# Designing a minibinder against FlgC, edit by edit

The target is FlgC, a flagellar basal-body rod protein from Alphaproteobacteria: MSGPIPDVTTIIGSGLLAERERMGLIASNIANADSVTVPGAQPYRAREPVFAAEPALNGSAADRVVVAGVVESAAPPKMTYDPGNPRADARGYVQGSNVDPAQQMTDLISATQNYAADIAVLDQSNKLDQAMLRSFIA

The starting design is a 67-residue minibinder: MSSSKSFSKFLELQKEMQKVMKNPDKEKLKAFRERVKQYKEYYASEGDERLEILAELIEEALDAMLN

The two are predicted to dock like this:
Amino acid sequence: MSGPIPDVTTIIGSGLLAERERMGLIASNIANADSVTVPGAQPYRAREPVFAAEPALNGSAADRVVVAGVVESAAPPKMTYDPGNPRADARGYVQGSNVDPAQQMTDLISATQNYAADIAVLDQSNKLDQAMLRSFIA
Amino acid sequence: MSSSKSFSKFLELQKEMQKVMKNPDKEKLKAFRERVKQYKEYYASEGDERLEILAELIEEALDAMLN
């Protein structure tokens, strides 16, 4: 019954899934923030979702949000001069990740706010549907 | 609705999270993780599946910060 016209539940549902994936990536980035690169390997780089809007086909301004992909942050990894470290490179540098934990914590706060906002819209949509059902039955 | 009470609890959770993340340390993060478990149990008991999932995701991020 949800034909070519997306309803509020479908649009908000896609946003919830997108933020859920975003929060999963944040958790993964935090888990790897303190990683140390084995010499000759690539460092861990923060993973970020790429969001895209799929326009509503029937001219609605309400777009569906999807995760179009996951990309790695281009920020440079942390380099620490520690030549006694067994993981130091030939120049004496230890390469960490490019994850900024403070930024990840800020992003987590934003993601939880966005997730809760979408839930609030769904709750209001449910109240409207219930009011219309009561009106129809009466 | 249960969502209205659930959002009051979420605002408390959000305030606590912002406070902890402003000046984090291991003991604050551990205490907040225990609070998040309590929020998760509350949302589960109320049938607020989406807020339960949110609490679970926050808990996973805190586990990553502590482990």
């Amino acid at each position: 019954m949800s034909g070519p016209i997306p309803d509020v539940t479908t649009i908000i549902g896609s946003g919830l899934l997108a933020e859920r994936e975003r929060m999963g990536l944040i958790a993964s980035n935090i888990a790897n923030a303190d990683s140390v690169t084995v010499p000759g390997a690539q460092p861990y780089r923060a993973r970020e979702p790429v969001f895209a809007a799929e326009p509503a086909l029937n001219g609605s301004a309400a777009d569906r949000v999807v995760v179009a992909g996951v990309v790695e942050s281009a920020a440079p990894p942390k380099m620490t001069y520690d030549p006694g470290n067994p993981r130091a490179d030939a120049r004496g540098y230890v390469q960490g990740s490019n994850v900024d934990p403070a930024q990840q914590m800020t992003d987590l706060i934003s993601a939880t706010q966005n997730y809760a906002a979408d839930i609030a819209v769904l709750d209001q949509s449910n109240k409207l549907d219930q009011a219309m059902l009561r009106s129809f039955i009466a | 609705m249960s969502s209205s009470k659930s959002f009051s609890k979420f605002l408390e959770l959000q305030k606590e999270m912002q406070k902890v993340m402003k000046n984090p340390d291991k003991e604050k993060l551990k205490a907040f993780r225990e609070r998040v478990k309590q929020y998760k149990e509350y949302y589960a008991s109320e049938g607020d599946e989406r807020l339960e999932i949110l609490a679970e995701l926050i808990e996973e991020a805190l586990d990553a910060m502590l482990n």

All structures and binding effects described here come from computation, and none has been measured.

The site is a largely nonpolar surface on FlgC's helices. The binder's first helix lies along the target stretch from Met105 to Ala120, where binder Gln14 hydrogen-bonds to target Thr112. Its third helix meets that stretch too, along with a second one running from target Leu16 to Ala31. Each candidate is built from the current lead, the best design so far, and compared with it. Edits always name binder residues.

## Phe10Tyr, Met17Ile, Leu51Phe and Leu54Glu

What happens when three nonpolar side chains are reshaped and a third-helix leucine becomes an acid? The candidate scores below the starting design. Binder Ile17 keeps target Ile109 but loses Leu108 and Thr112, and binder Tyr10 and Glu54 also let go of that threonine. Both Tyr10 and Phe51 gain target Tyr115. Thinner packing around Thr112, with a charge beside it, may explain the drop.

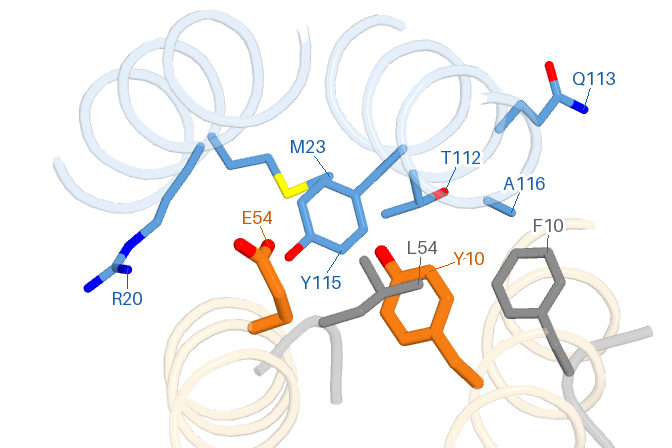
Leu54Glu and Phe10Tyr near target Met23, Thr112, Tyr115 and Ala116, with old side chains gray, new ones orange and target residues blue. Each close-up shows one of several predicted models, with close polar atoms joined by dashes; the discussion ignores those that don't recur across predictions.

## Phe10Ser, Leu54His, Ala61Phe and Met65Phe

How does the design fare with a ring removed from the first helix and rings added to the third? It scores about level with the current lead. Binder Ser10 has no lasting contact, while His54 gives up target Met23 and hydrogen-bonds to the backbone of target Thr112. Binder Phe61 spreads beyond target Leu108 to Ile26, Ile30, Gln104 and Met105, and Phe65 keeps the methionine's partners. Gains and losses may cancel.

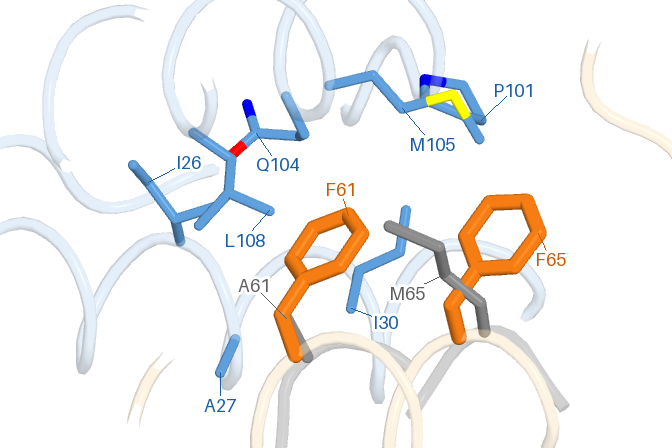
Ala61Phe and Met65Phe among target Ile26, Ile30, Gln104, Met105 and Leu108.

## Gln18Leu, Leu51Lys, Ile53Glu and Leu57Asn

What if the third helix turns more polar and the first less so? This candidate scores far below the current lead, and no reliable bound arrangement emerges. In the lead, binder Leu51 rests on target Ile119, Ile53 on target Arg20, and Leu57 on target Arg20 and Met23. Stripping those greasy side chains together plausibly undoes the helix's packing face.

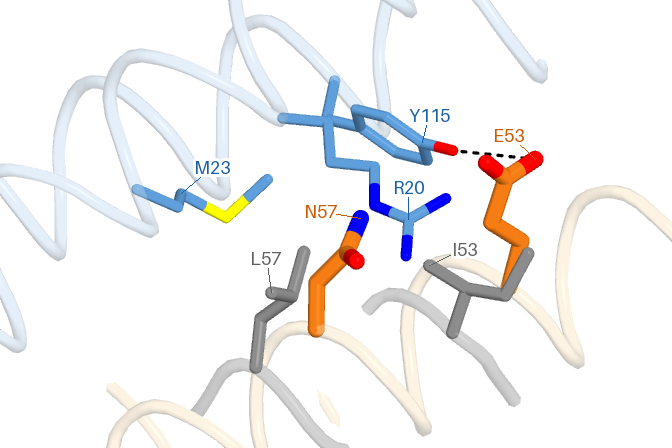
Leu57Asn and Ile53Glu beside target Arg20, Met23 and Tyr115.

## Ser3Gln, Phe10Gln, Leu54Phe and Ala61Tyr

What comes of two glutamines near the N-terminus and two aromatics in the third helix? The result scores far below the current lead, with its placement on FlgC uncertain. Binder Leu54 normally fits among target Met23, Thr112 and Tyr115, and Ala61 against target Leu108. The new rings may crowd these sites, although an earlier candidate accommodated histidine and phenylalanine there, so size alone is an incomplete explanation.

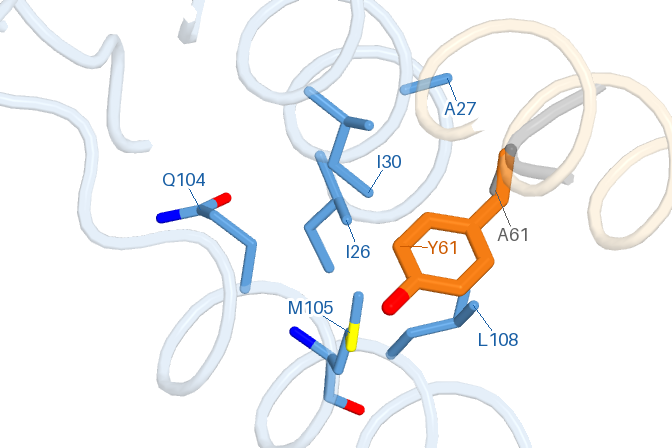
Ala61Tyr, with the variant laid onto the earlier design's pose, near target Ile26, Ile30, Met105 and Leu108.

## Phe10Met, Arg50Leu, Ile53Trp and Glu60Phe

How does swapping two charges and two hydrophobes for other nonpolar residues play out? The score stays about the same, while the binder shifts on the target. Binder Leu50 meets target Tyr115 instead of Leu16, Ile119 and Leu122, and Trp53 moves from target Arg20 to Met23 and Gly24. Binder Phe60 reaches target Ile30 and Ala31, while Met10 keeps only target Ala116. The extra nonpolar surface seems merely to relocate the packing.

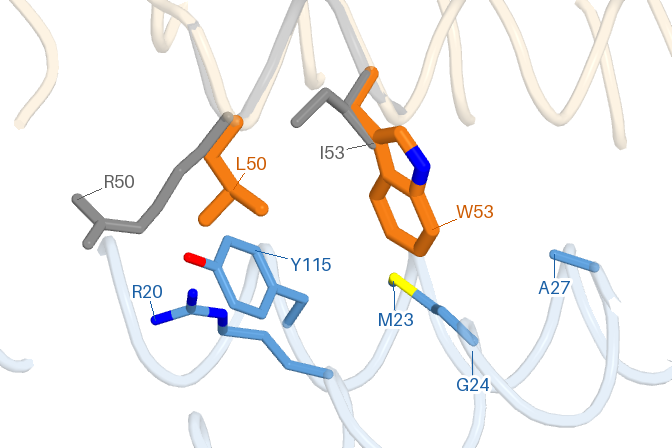
Arg50Leu and Ile53Trp near target Arg20, Met23, Gly24 and Tyr115, with the old binder laid onto the new pose.

## Phe7Tyr

Does a hydroxyl on this ring, early in the first helix, matter? The candidate scores on a par with the current lead. The tyrosine keeps target Ile119 and Ala120, loses Ala116 and gains no hydrogen bond, which suggests a forgiving position.

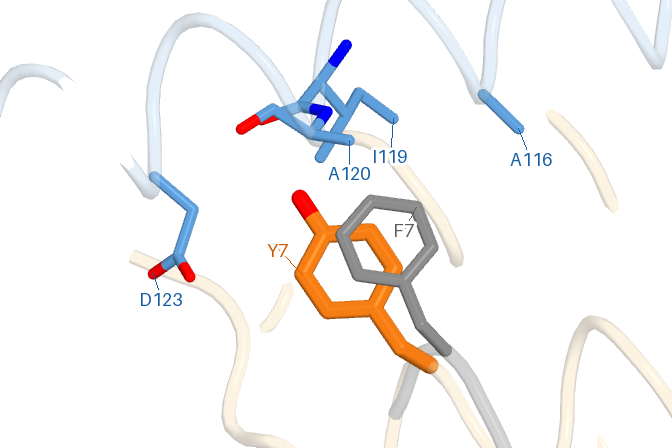
Phe7Tyr beside target Ala116, Ile119, Ala120 and Asp123.

## Leu51His

What does a polar ring do at this third-helix position? It leaves the score essentially unchanged. Where the leucine touched target Ile119, the histidine packs against and hydrogen-bonds to target Tyr115. The binder also shifts, pulling its Ile53 and Leu57 off target Arg20, which may offset the new bond.

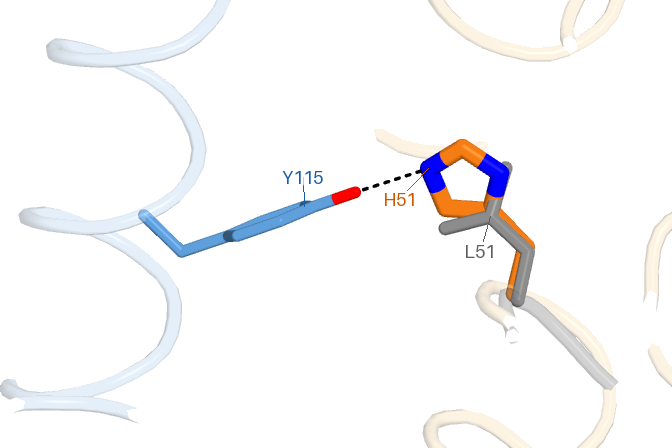
Leu51His beside target Tyr115, with the old binder laid onto the new pose.

## Ala61Val

What difference do two extra carbons make late in the third helix? The candidate scores above the starting design and becomes the current lead. Alanine touched only target Leu108, whereas valine also reaches Ile26 and Ala27, bridging both stretches of the site. Since this edit stands alone, the gain belongs to it, probably because the compact branch fills a nonpolar gap.

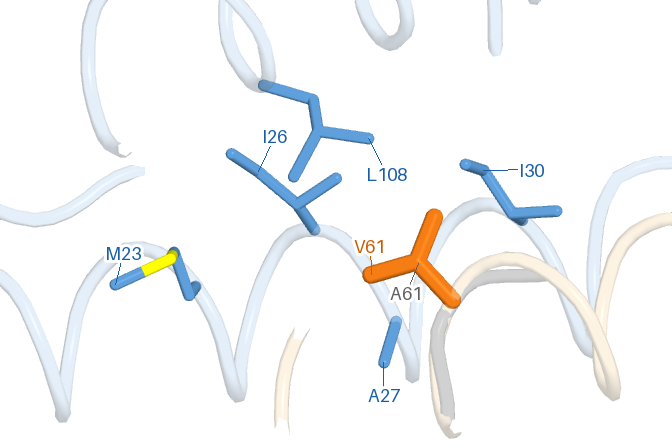
Ala61Val among target Met23, Ile26, Ala27, Ile30 and Leu108.

## Phe10Leu, Gln18Val, Ile58Ala and Ala64Gln

What follows when three side chains shrink and one grows? This design scores far below the current lead. Binder Leu10 and Ala58 both lose target Thr112, and Val18 only grazes target Ile109. The unedited binder Gln14 also loses its hydrogen bonds to Thr112 and the Ile109 backbone. Binder Gln64 keeps target Ile30 and Ala31, so the loosening around Thr112 looks the likelier cause.

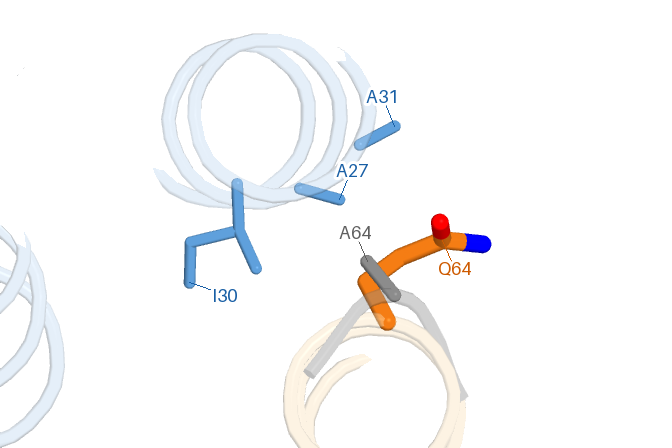
Ala64Gln beside target Ala27, Ile30 and Ala31.

## Met17Leu, Gln18Lys, Glu60Asp and Asn67Gln

Where do two first-helix swaps and two conservative changes toward the C-terminus leave the design? It scores above the current lead and replaces it, with all four edits carried forward. Binder Leu17 preserves the packing on target Leu108, Ile109 and Thr112, Lys18 stays on target Ile109, and Asp60 still only brushes target Ala27. The new contact comes from binder Gln67, which touches target Ala31 and hydrogen-bonds to its backbone. That may help, as may leucine's lower flexibility, but neither is tested alone.

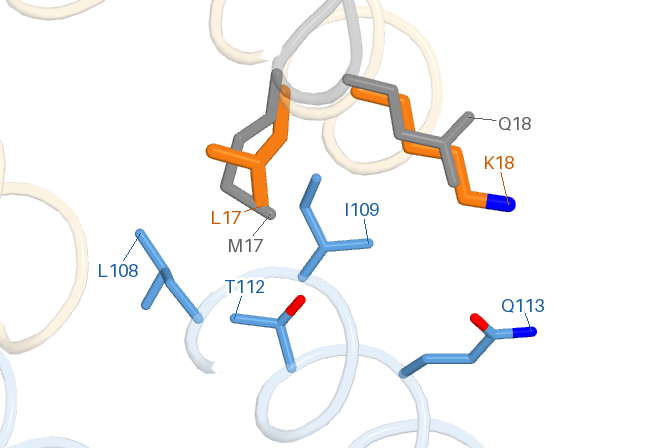
Met17Leu and Gln18Lys against target Leu108, Ile109, Thr112 and Gln113.

## Met21Tyr, Leu54Lys, Leu57Met and Met65Tyr

How do two tyrosines, a lysine and a methionine serve in place of four hydrophobes? The candidate scores far below the current lead and has no dependable docked position. Binder Met21 and Met65 both lay against target Met105, while Leu54 and Leu57 shared target Met23. A buried charge at 54 or a poor fit of the tyrosines could be responsible.

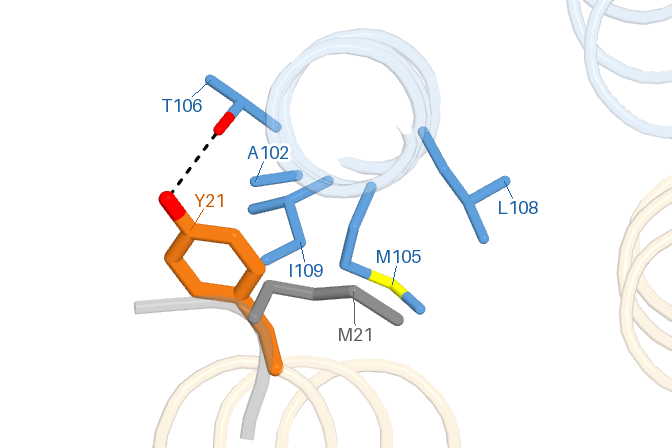
Met21Tyr near target Met105, Thr106, Leu108 and Ile109.

## Met65Leu

What does leucine change at the end of the third helix? Very little, as the design scores about even with the current lead. It covers target Ile30 and Met105 just as methionine does, so either nonpolar shape appears adequate.

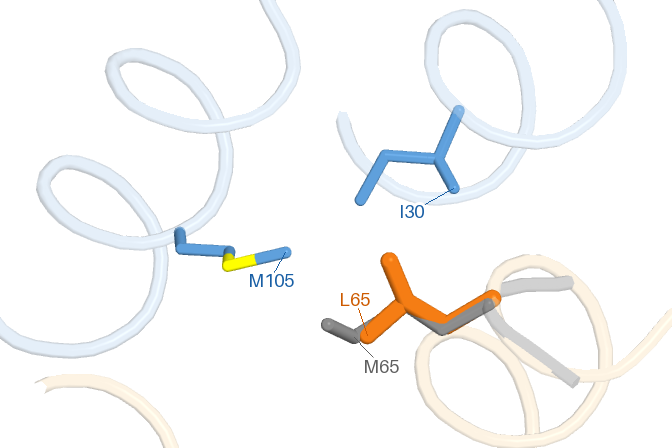
Met65Leu against target Ile30 and Met105.

## Met21Leu

And what does the same swap do late in the first helix? Again the score is about the same. Leucine retains target Met105 and Ile109, so methionine's sulfur seems unimportant here. The lead keeps both methionines.

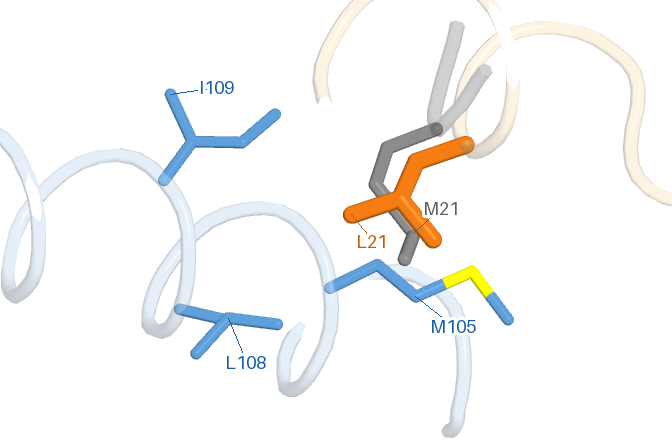
Met21Leu near target Met105, Leu108 and Ile109.

## Ser4Glu, Phe7Met, Met21Ala and Arg50Glu

What results from adding an acid, trimming two hydrophobes and reversing a charge? The candidate scores above the current lead and takes over, keeping all four edits. Binder Arg50 packed on target Ile119 and Leu122, with a backbone hydrogen bond to Tyr115. Glu50 gives up Leu122, keeps Ile119, hydrogen-bonds to Tyr115 and forms a salt bridge with target Arg20.

Elsewhere, binder Glu4 has no stable partner, Met7 trades target Ala120 for a glancing touch on Ala116, and Ala21 keeps only target Met105. Placing an opposite charge near Arg20 is therefore the most plausible source of the gain, though no candidate isolates it.

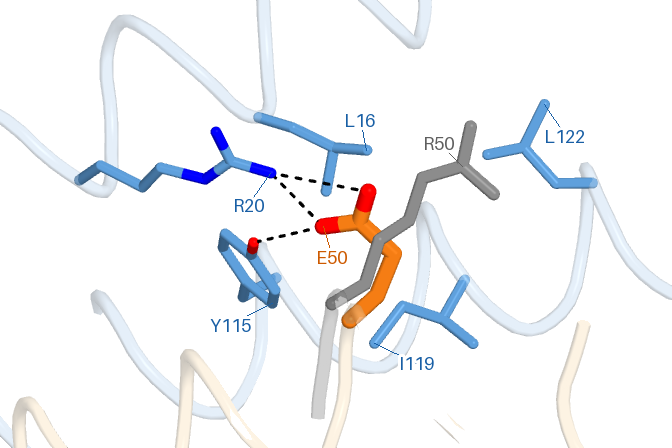
Arg50Glu among target Leu16, Arg20, Tyr115, Ile119 and Leu122.

## Gln14Ile

What happens when this polar residue in the middle of the first helix turns hydrophobic? The design scores below the current lead. Glutamine hydrogen-bonds to target Thr112 and the backbone of Ile109, while isoleucine can only pack against Thr112 and Gln113. Binder Ile58 loses Thr112 as well. Even on a greasy surface, well-placed hydrogen bonds can apparently outweigh nonpolar contact.

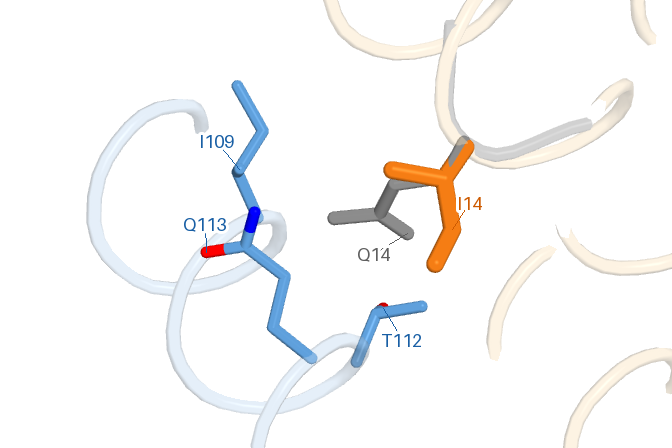
Gln14Ile beside target Ile109, Thr112 and Gln113.

## Leu17Tyr, Ala21Asn, Glu50Asp and Gln67Met

How does a ring at 17 do alongside an amide at 21, a shorter acid at 50 and a nonpolar final residue? This candidate scores far below the current lead, without a trustworthy binding mode. Tyrosine may be too large where binder Leu17 meets target Leu108 and Ile109, and Asn21 puts a polar group by target Met105. Binder Asp50 may also fall short of target Arg20. These possibilities cannot be separated.

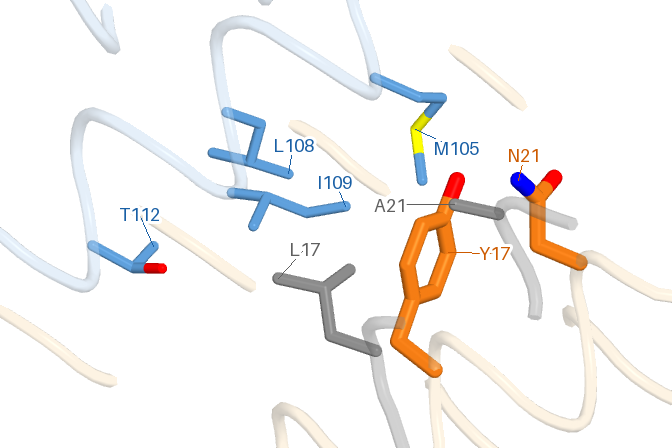
Leu17Tyr and Ala21Asn near target Met105, Leu108, Ile109 and Thr112, with the variant laid onto the earlier design's pose.

## Phe10Tyr, Val61Ile, Met65Arg and Gln67Arg

What do two slightly larger side chains and two arginines bring? Together they score below the current lead. Binder Tyr10 and Arg67 hydrogen-bond to the backbones of target Thr112 and Ala31, respectively, and Ile61 adds target Met23. Binder Arg65, however, leaves target Met105 for Pro101 and carries a charge next to target Ile30. That mismatch may outweigh the additions, though the contacts do not settle it.

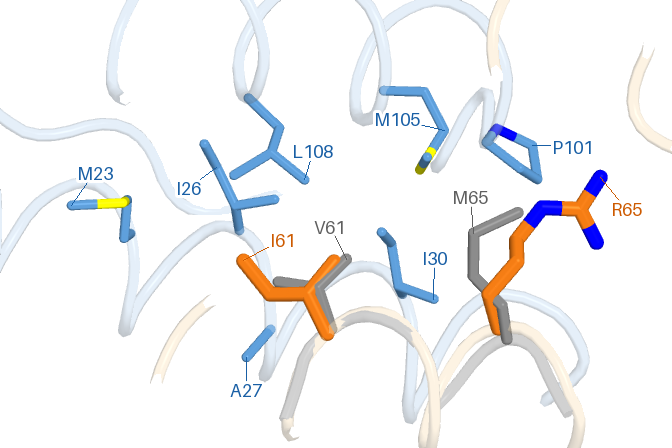
Val61Ile and Met65Arg among target Met23, Ile26, Ile30, Pro101, Met105 and Leu108.

## Glu4Trp, Leu54Arg, Leu57Asn and Val61Met

What about a tryptophan near the N-terminus with arginine, asparagine and methionine along the third helix? The combination scores far below the current lead, and its position on FlgC is unresolved. It removes both binder leucines that cover target Met23, along with the valine bridging target Ile26 and Leu108. Charged and polar groups over this nonpolar patch are the likeliest problem.

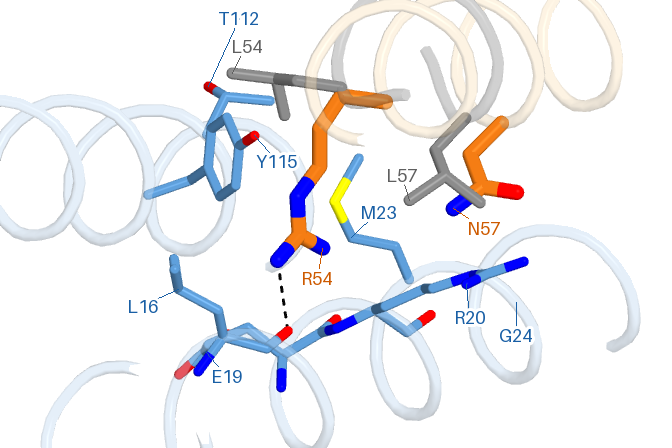
Leu54Arg and Leu57Asn near target Arg20, Met23, Thr112 and Tyr115.

## The resulting design

The best design overall carries Ser4Glu, Phe7Met, Met17Leu, Gln18Lys, Met21Ala, Arg50Glu, Glu60Asp, Ala61Val and Asn67Gln: MSSEKSMSKFLELQKELKKVAKNPDKEKLKAFRERVKQYKEYYASEGDEELEILAELIEDVLDAMLQ

It scores far above the starting design, and its interface is predicted with confidence.

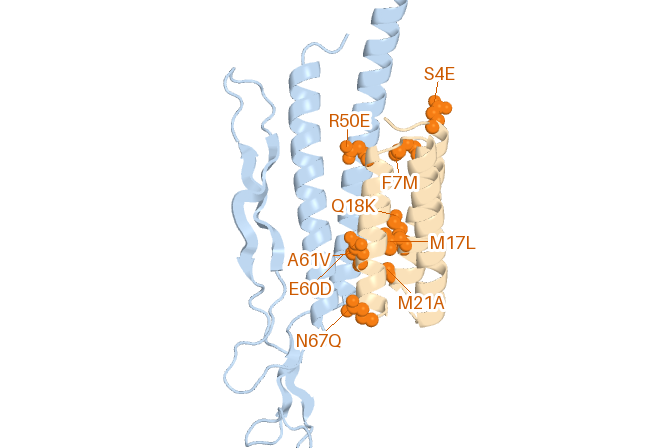
The whole final complex, with the target pale blue, the binder pale orange and side chains that differ from the start as orange spheres.

## What FlgC wants from a binder

The predictions favor a nonpolar stripe along the binder's third helix. Leu54 and Leu57 cover target Met23, Ile58 meets target Thr112, and a compact valine at 61 bridges target Ile26, Ala27 and Leu108. At 65, methionine or leucine suits target Ile30 and Met105. On the first helix, leucine or methionine at 17 covers target Leu108 and Ile109, while positions 7 and 21 allow some variety.

They also favor polar groups with specific partners. Binder Gln14 supplies hydrogen bonds to target Thr112 and the Ile109 backbone. Glutamate at 50 pairs with target Arg20 and Tyr115, although its benefit is inferred from a group of edits.

The models argue against replacing Gln14 with a hydrophobe. More tentatively, since the evidence comes from combined edits, they disfavor charges at binder positions 54 and 65, replacing Leu57, tyrosines at 17, 21, 61 or 65, and thinning the packing around target Thr112.